Mutations in a minibinder against arsenate reductase from Bacteroidota

An alanine flanked in sequence by two tyrosines marks the binding site on this arsenate reductase from Bacteroidota. The site covers the helix carrying these residues, the loop after it and a stretch near the C-terminus. The binder has 71 residues and meets the target with two helices. All structures and changes in binding described here come from computation, not measurement.

Target sequence: MGVISKDKKKITLYYNSENSIGKQTYAYVESADEDILAIDISKTKVTGTQWAEIAHSMNRPVGSLVNQDHPDFKEKYGDQKVDLNEHDWLRVLEKSPSTLAYPVVIKGDRFIPIKNPSDFVKFLDDDSAGIDKPYS

Starting binder sequence: HSGALAAGESEAERRRRLREEESNRLFKAYMKKLYAIKRLMKKHGPTPALRRKRKRTFYAYYRAMQRLEAQ

In silico complex, binder last:
């Protein structure tokens, strides 16, 4: 199945407006020339299916999207690291979106995790020479 | 506004709250400047000069946030 159009002039952002990296990523994305669809996960429900698609597109396990050090996660699961299955991780993201570890910027077929604002700045400031992959 | 300790607040919680308040102030100030530039772009087109002003405005905000986070 071919994608009819991934509009390269469109940016989709999944973020939490209640945390600093979310606000900073939003601030940066709003300065872009592209049309913006910003999804504030503190106000708009994102389904487990959508989170699974995001994680899969980044080639990352779903659990890597969850900040296990977040107070809301620790309140339910304690201070120890836990090893949940994929389905349970998706349910965590659906029910406790505050636990999202980092925003995700989507442009065309590129899914970019933003662990700090420099990750997006590097992506936008890349003149397409020599820097084609996200840092991890 | 007030830097005073809120009821039941630890000193560490106070520092985090004040930092969050300053972060929000910087964000609001930046967004105001950004939307003013976007209004000019709508009126005159997204000229190279306006695009440079937008970029400089963002990086000023970015550096202010880096300084705040480093404290």
């Amino acid at each position: 199945m071919g994608v009819i159009s991934k509009d390269k002039k469109k940016i989709t952002l999944y973020y939490n407006s209640e945390n600093s990296i979310g606000k900073q990523t939003y601030a940066y994305v709003e300065s872009a020339d592209e049309d913006i669809l910003a999804i504030d996960i503190s106000k708009t429900k994102v389904t487990g299916t959508q989170w699974a698609e995001i994680a899969h597109s980044m080639n990352r396990p779903v659990g890597s999207l969850v900040n296990q050090d977040h107070p809301d996660f620790k309140e339910k699961y304690g201070d120890q690291k836990v090893d949940l299955n994929e389905h349970d991780w998706l349910r965590v993201l659906e029910k406790s979106p505050s636990t999202l570890a980092y925003p995700v910027v989507i442009k065309g077929d590129r899914f970019i995790p933003i662990k700090n604002p420099s990750d997006f700045v590097k992506f936008l400031d890349d003149d397409s020479a020599g820097i084609d992959k996200p840092y991890s | 506004h007030s830097g005073a300790l809120a009821a039941g607040e630890s000193e560490a919680e106070r520092r985090r709250r004040l930092r969050e308040e300053e972060s929000n102030r910087l964000f609001k100030a930046y967004m105001k400047k950004l939307y003013a530039i976007k209004r000019l772009m709508k009126k005159h087109g997204p000229t190279p000069a306006l695009r440079r002003k937008r970029k400089r405005t963002f990086y000023a905000y970015y550096r202010a946030m880096q300084r705040l986070e480093a404290q």

Every mutation is in the binder, and each mutant is built on the running best, initially the starting design.

K38E replaces a helix 1 lysine that forms a salt bridge with target E30 and hydrogen-bonds to its backbone. Taken alone, the mutant is predicted to bind far less tightly than the running best. It cannot be placed reliably on the target, plausibly because like charges now face each other.

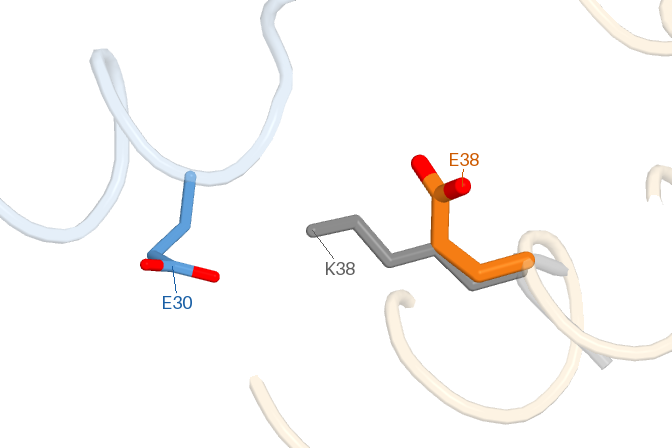
K38E near target E30, with the mutant laid onto the earlier pose, the old side chain gray, the new one orange and the target residue blue. Dashes in these pictures mark polar contacts in a single prediction; the description keeps to bonds found in a majority of the models.

F27A changes a helix 1 ring that rests against target K23, Y26 and A27. Predicted affinity drops sharply. The alanine makes no lasting contact, and binder R51 and R54 lose contacts with target D33 and S31, respectively. The ring probably helps seat both helices.

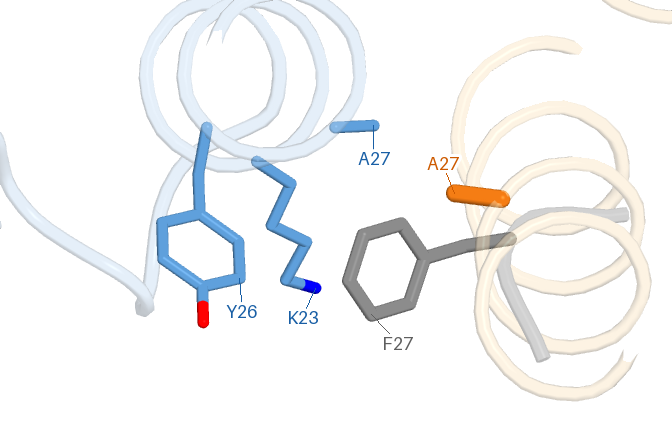
F27A with target K23, Y26 and A27.

L34D alters a helix 1 leucine lying against target E30 and S31. The mutation is expected to make the binder much less potent at binding. No dependable pose emerges, and the likely cause is a negative charge replacing nonpolar packing beside target E30.

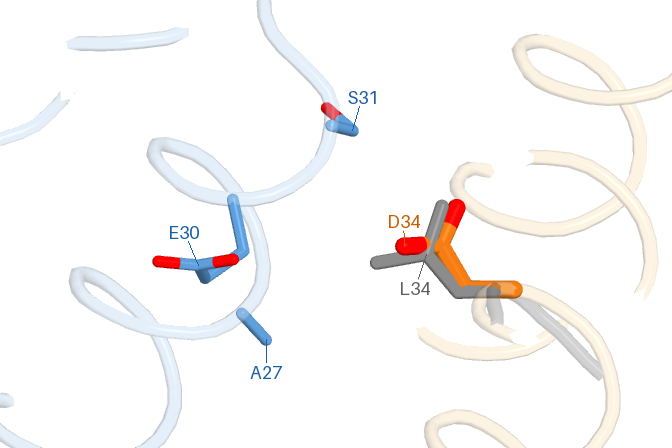
L34D laid onto the earlier pose, with target A27, E30 and S31.

L34V puts valine in place of that same leucine over target E30 and S31. By prediction, this mutant may well bind more tightly, and it becomes the running best. Valine touches only target E30, and the pose shifts. Binder N24 trades its hydrogen bond to target K23 for bonds to target S20 and Q24, and binder S23 also reaches Q24. The gain may come from this reseating.

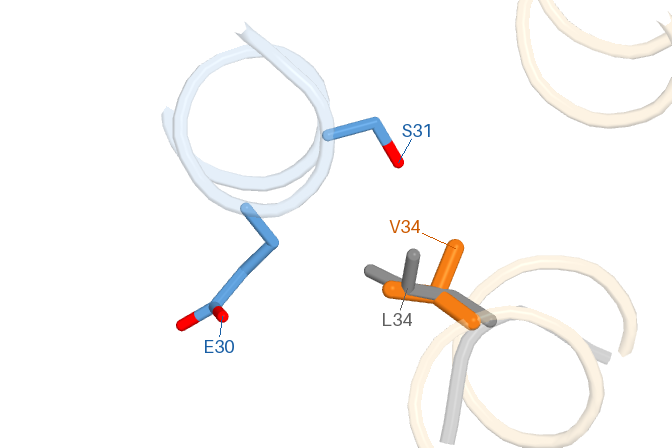
L34V with target E30 and S31, the old binder laid onto the new pose.

V34N+K38N+Y62M changes two residues that contact target E30, plus a helix 2 tyrosine against target Y28, S118 and V121. Predicted affinity stays about the same, and the running best is kept. In a different pose, both asparagines hydrogen-bond to target E30, while methionine meets target Q24 and Y28. These contacts may offset the lost salt bridge.

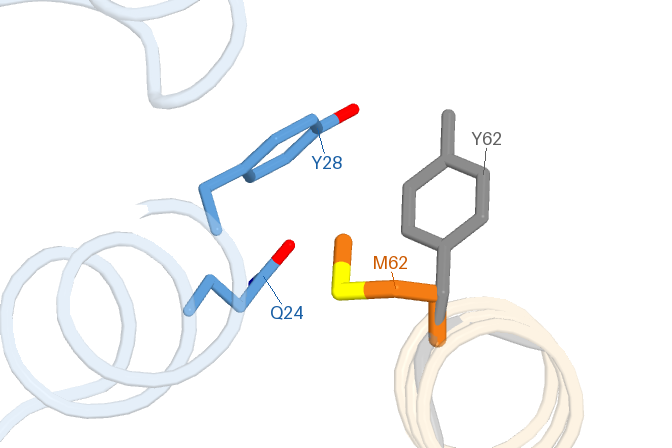
Y62M with target Q24 and Y28, the old binder laid onto the new pose.

V34Y+F58I+Y61L alters the valine beside target E30 and two helix 2 rings. Binder F58 touches target Y28, S31, V121, L124, A129 and I131, while binder Y61 covers target A27 and Y28 and bonds to the Q24 backbone. The combination is predicted to weaken binding greatly. In a shifted pose, the new tyrosine reaches target A27 and E30, isoleucine touches only A27 and Y28, and leucine only Q24. Reduced helix 2 packing may be responsible, though no single mutation is isolated.

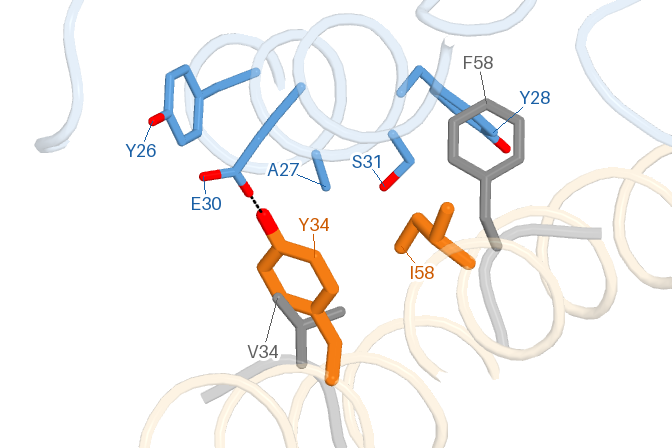
F58I and V34Y with target Y26, A27, Y28, E30 and S31, the old binder laid onto the new pose.

F58V changes only the phenylalanine that spans target Y28, V121 and their neighbors. Taken alone, the mutant is expected to bind about as tightly as the running best, and it is not carried forward. Valine retains just target Y28, but the pose shifts, bringing binder F27 onto target Y26 and binder R54 to the target S31 backbone. These contacts may compensate for the ring.

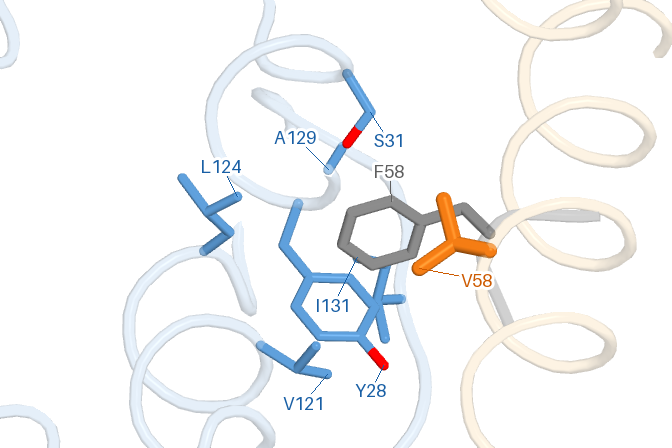
F58V with target Y28, S31, V121, L124, A129 and I131.

Y61I replaces the tyrosine that lies over target A27 and Y28 and bonds to the Q24 backbone. Predicted affinity falls steeply. No reliable pose is found, suggesting that a short, branched side chain cannot stand in for the flat ring.

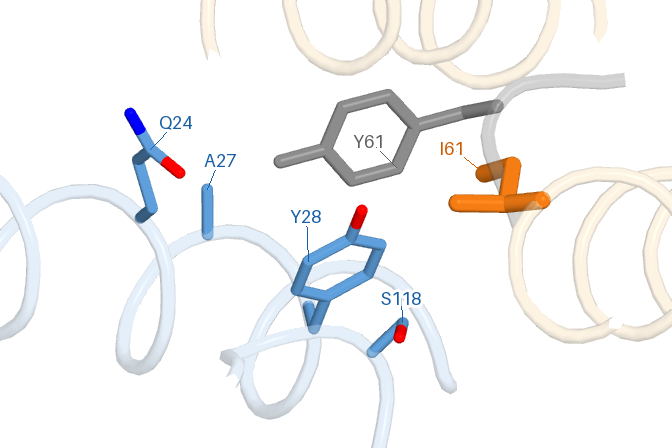
Y61I with target Q24, A27, Y28 and S118.

F27V+K38M+F58D changes the ring on target K23, Q24 and A27, the lysine paired with target E30, and the ring by target Y28 and V121. Together they leave a far less potent binder in the prediction. The pose is uncertain. Lost packing, a lost salt bridge and a charge facing a largely nonpolar patch could each contribute.

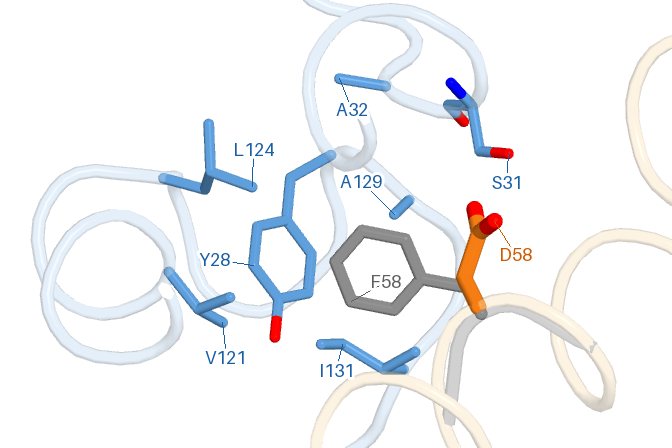
F58D laid onto the earlier pose, with target Y28, S31, A32, V121, L124, A129 and I131.

N24E replaces a helix 1 asparagine that hydrogen-bonds to target S20 and Q24. As modelled, the mutant may well bind more tightly, and it becomes the running best, with L34V retained. The glutamate forms a salt bridge with target K23. That pairing probably outweighs the packing lost between binder Y35 and target E30 and between binder Y59 and target I131.

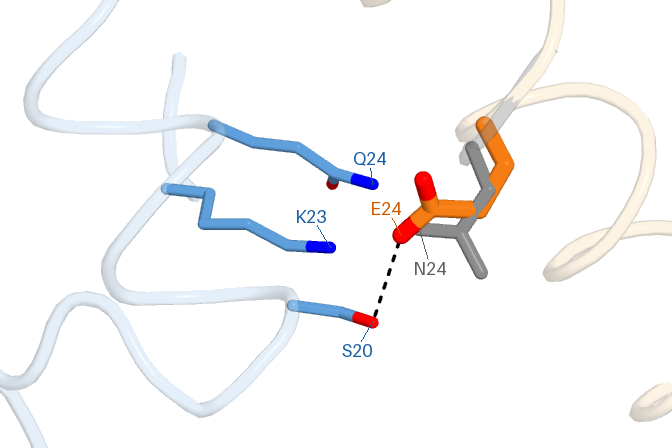
N24E with target S20, K23 and Q24.

V34L+P46K+F58M changes the valine on target E30, a loop proline with no stable target contact, and the phenylalanine now on target Y28, S31, V121 and L124. Predicted affinity goes up, and all three mutations enter the running best. Leucine again touches target E30 and S31, lysine pairs with target D33 and bonds to its backbone, and methionine lies against target Y28, S31 and V121. The pose shifts, bringing binder F27, M31 and Y35 to target Y26. Both the added charge pair and the repacking may help, but this mutant cannot separate them.

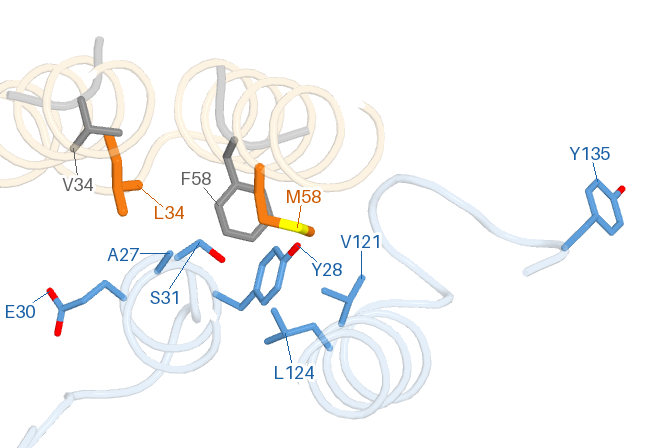
F58M and V34L with target A27, Y28, E30, S31, V121, L124 and Y135.

E69R reverses the charge of a residue near the end of helix 2 that only grazes target Q24. It is expected to leave the binder about equally potent at binding, and is not kept. Arginine hydrogen-bonds to target Q24, while binder K55 loses its salt bridge with target D125, so the effects may cancel.

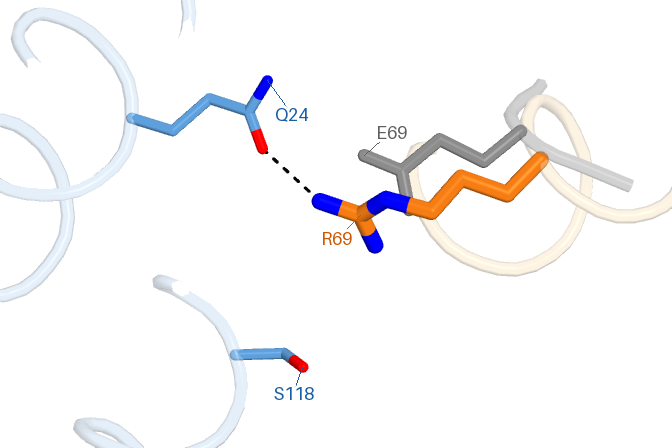
E69R with target Q24 and S118.

R54L replaces a helix 2 arginine that pairs with target D33, leans on S31 and bonds to the backbone of S31 and A32. Taken alone, the mutant is predicted to bind far less tightly. Leucine keeps only the packing against target S31, and binder E24 and F27 lose contacts too. The arginine's charged tip probably anchors the binder where the target helix ends, which a hydrocarbon cannot do.

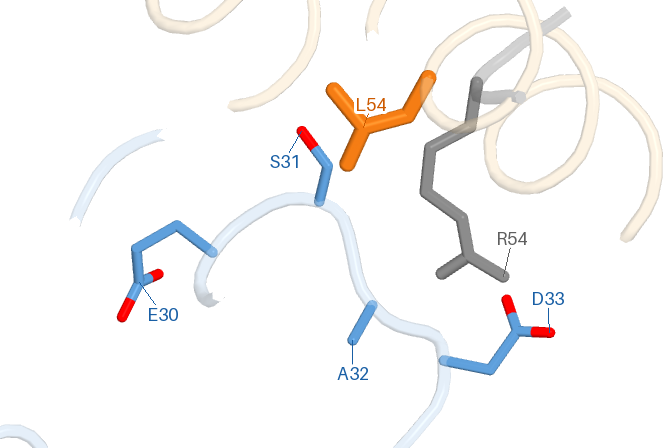
R54L with target E30, S31, A32 and D33.

M58F returns phenylalanine to the position where methionine touches target Y28, S31 and V121. Predicted affinity goes down sharply. The ring touches the same residues, so its own contacts do not explain the result, though binder K55 loses target D125 and binder Y59 loses target V121. Flexible methionine may fit this pose better. The preference could depend on context, since earlier running bests carry phenylalanine.

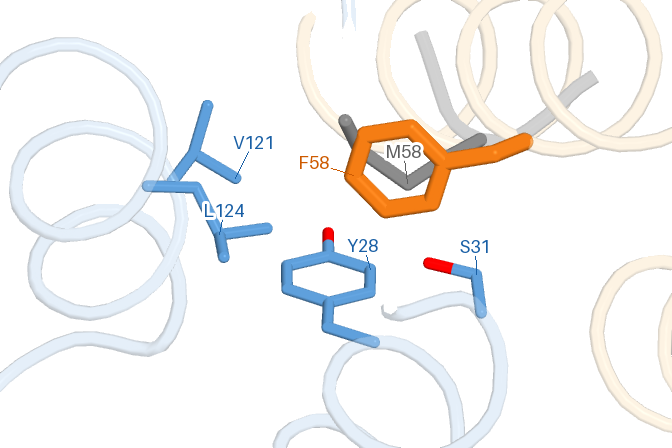
M58F with target Y28, S31, V121 and L124.

Y61R+Y62F+E69Q changes the tyrosine on target A27 and Y28, the tyrosine on target Y28, S118 and V121, and the glutamate brushing target Q24. In the prediction, the set renders the binder much less potent at binding. The pose differs: arginine bonds to target Q24, phenylalanine moves to target N116 and S118, and glutamine has no lasting partner. Lost packing around target Y28 is a plausible cause, although the mutations cannot be judged separately.

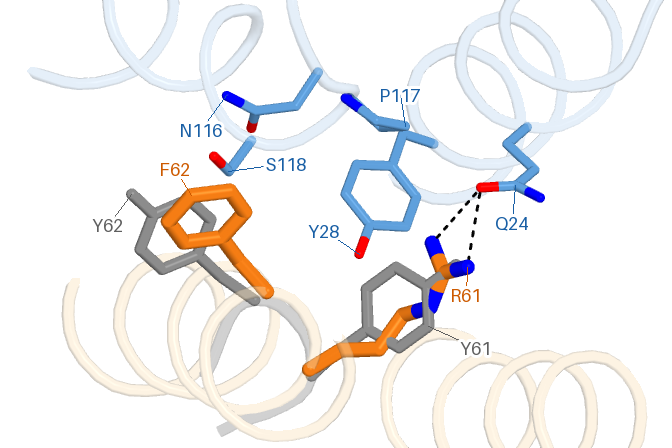
Y62F and Y61R with target Q24, Y28, N116, P117 and S118, the old binder laid onto the new pose.

Y59K replaces a helix 2 tyrosine that touches target V121 and K133 and hydrogen-bonds to D125. The mutant may well bind as tightly as the running best, according to the prediction, and is not adopted. Lysine only skims target D125, which suggests that the tyrosine's contacts are dispensable.

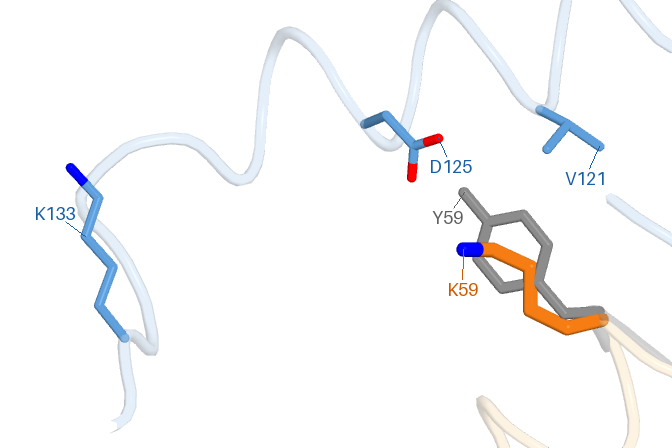
Y59K with target V121, D125 and K133.

F27Q+R51N+Y62L alters the ring on target K23, Y26 and A27, a helix 2 arginine just reaching target D33 and D132, and the tyrosine on target Y28, S118 and V121. Predicted affinity is far lower. Glutamine keeps only target A27, asparagine grazes D33, and leucine loses V121. Binder R54 also loses its salt bridge with target D33. The result echoes F27A, but any of the mutations may contribute.

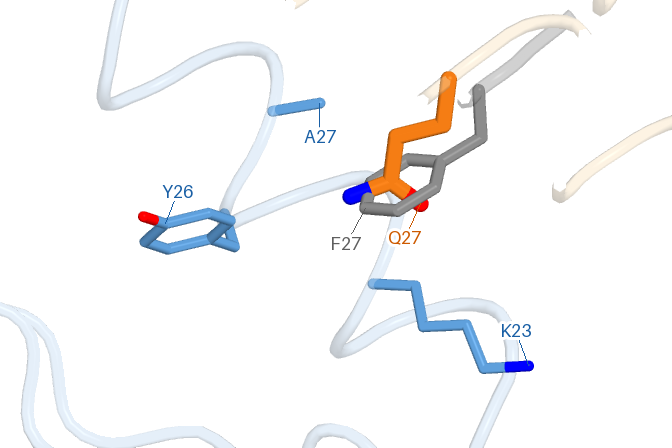
F27Q with target K23, Y26 and A27.

E24P replaces the glutamate paired with target K23. It is predicted to render the binder less potent at binding. Proline holds no consistent contact, and binder F27 slides from target K23, Y26 and A27 to Q24 and P117. The missing salt bridge is a likely cause, and proline may also distort helix 1.

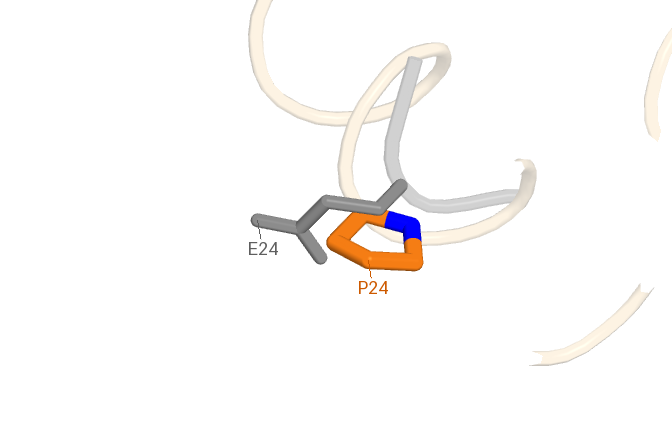
E24P with the old binder laid onto the new pose and no target residue near enough to draw.

Y61S replaces the tyrosine lying over target A27 and Y28. Taken alone, the mutant is expected to bind much less tightly than the running best. Serine hydrogen-bonds to target Y28, but the pose shifts and binder E24 and F27 both lose target K23. As with Y61I, the ring appears to hold the binder in place.

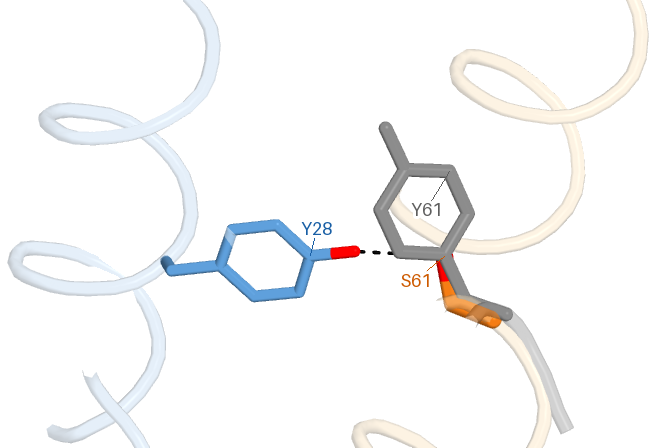
Y61S with target Y28, the old binder laid onto the new pose.

The best design overall is the one reached with V34L+P46K+F58M. Because binder position 34 returns to leucine, it differs from the start by N24E+P46K+F58M. It is predicted to bind far better than the start, and its interface is modelled with confidence.

Final binder sequence: HSGALAAGESEAERRRRLREEESERLFKAYMKKLYAIKRLMKKHGKTPALRRKRKRTMYAYYRAMQRLEAQ

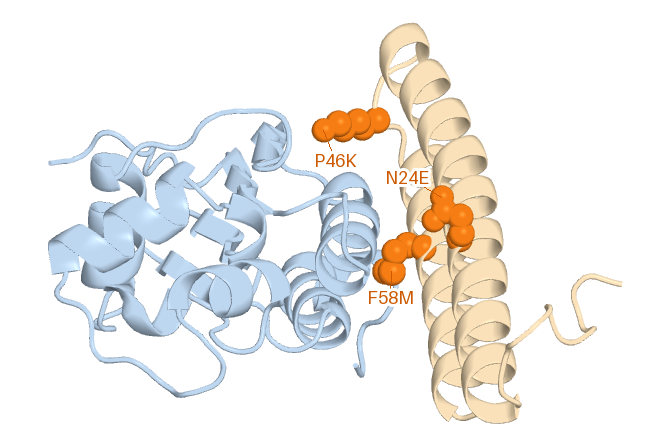
The whole final complex, with the target pale blue, the binder pale orange and side chains that differ from the start as orange spheres.

The predictions favor a binder that covers target Y26, A27 and Y28 with aromatic rings, chiefly binder F27 and Y61. Beside them, binder position 58 favors methionine over phenylalanine against target Y28 and V121 in the final pose, and position 34 takes leucine or valine beside target E30. Around this core they favor complementary charges: binder E24 for target K23, binder K38 for target E30, and binder R54 for target D33 and the nearby backbone. Binder K46 also pairs with target D33, though its contribution is not isolated, and binder positions 59 and 69 tolerate the substitutions tried. The predictions disfavor acidic residues at binder positions 34 and 38, loss of the ring at 27 or 61, leucine at 54 and proline at 24.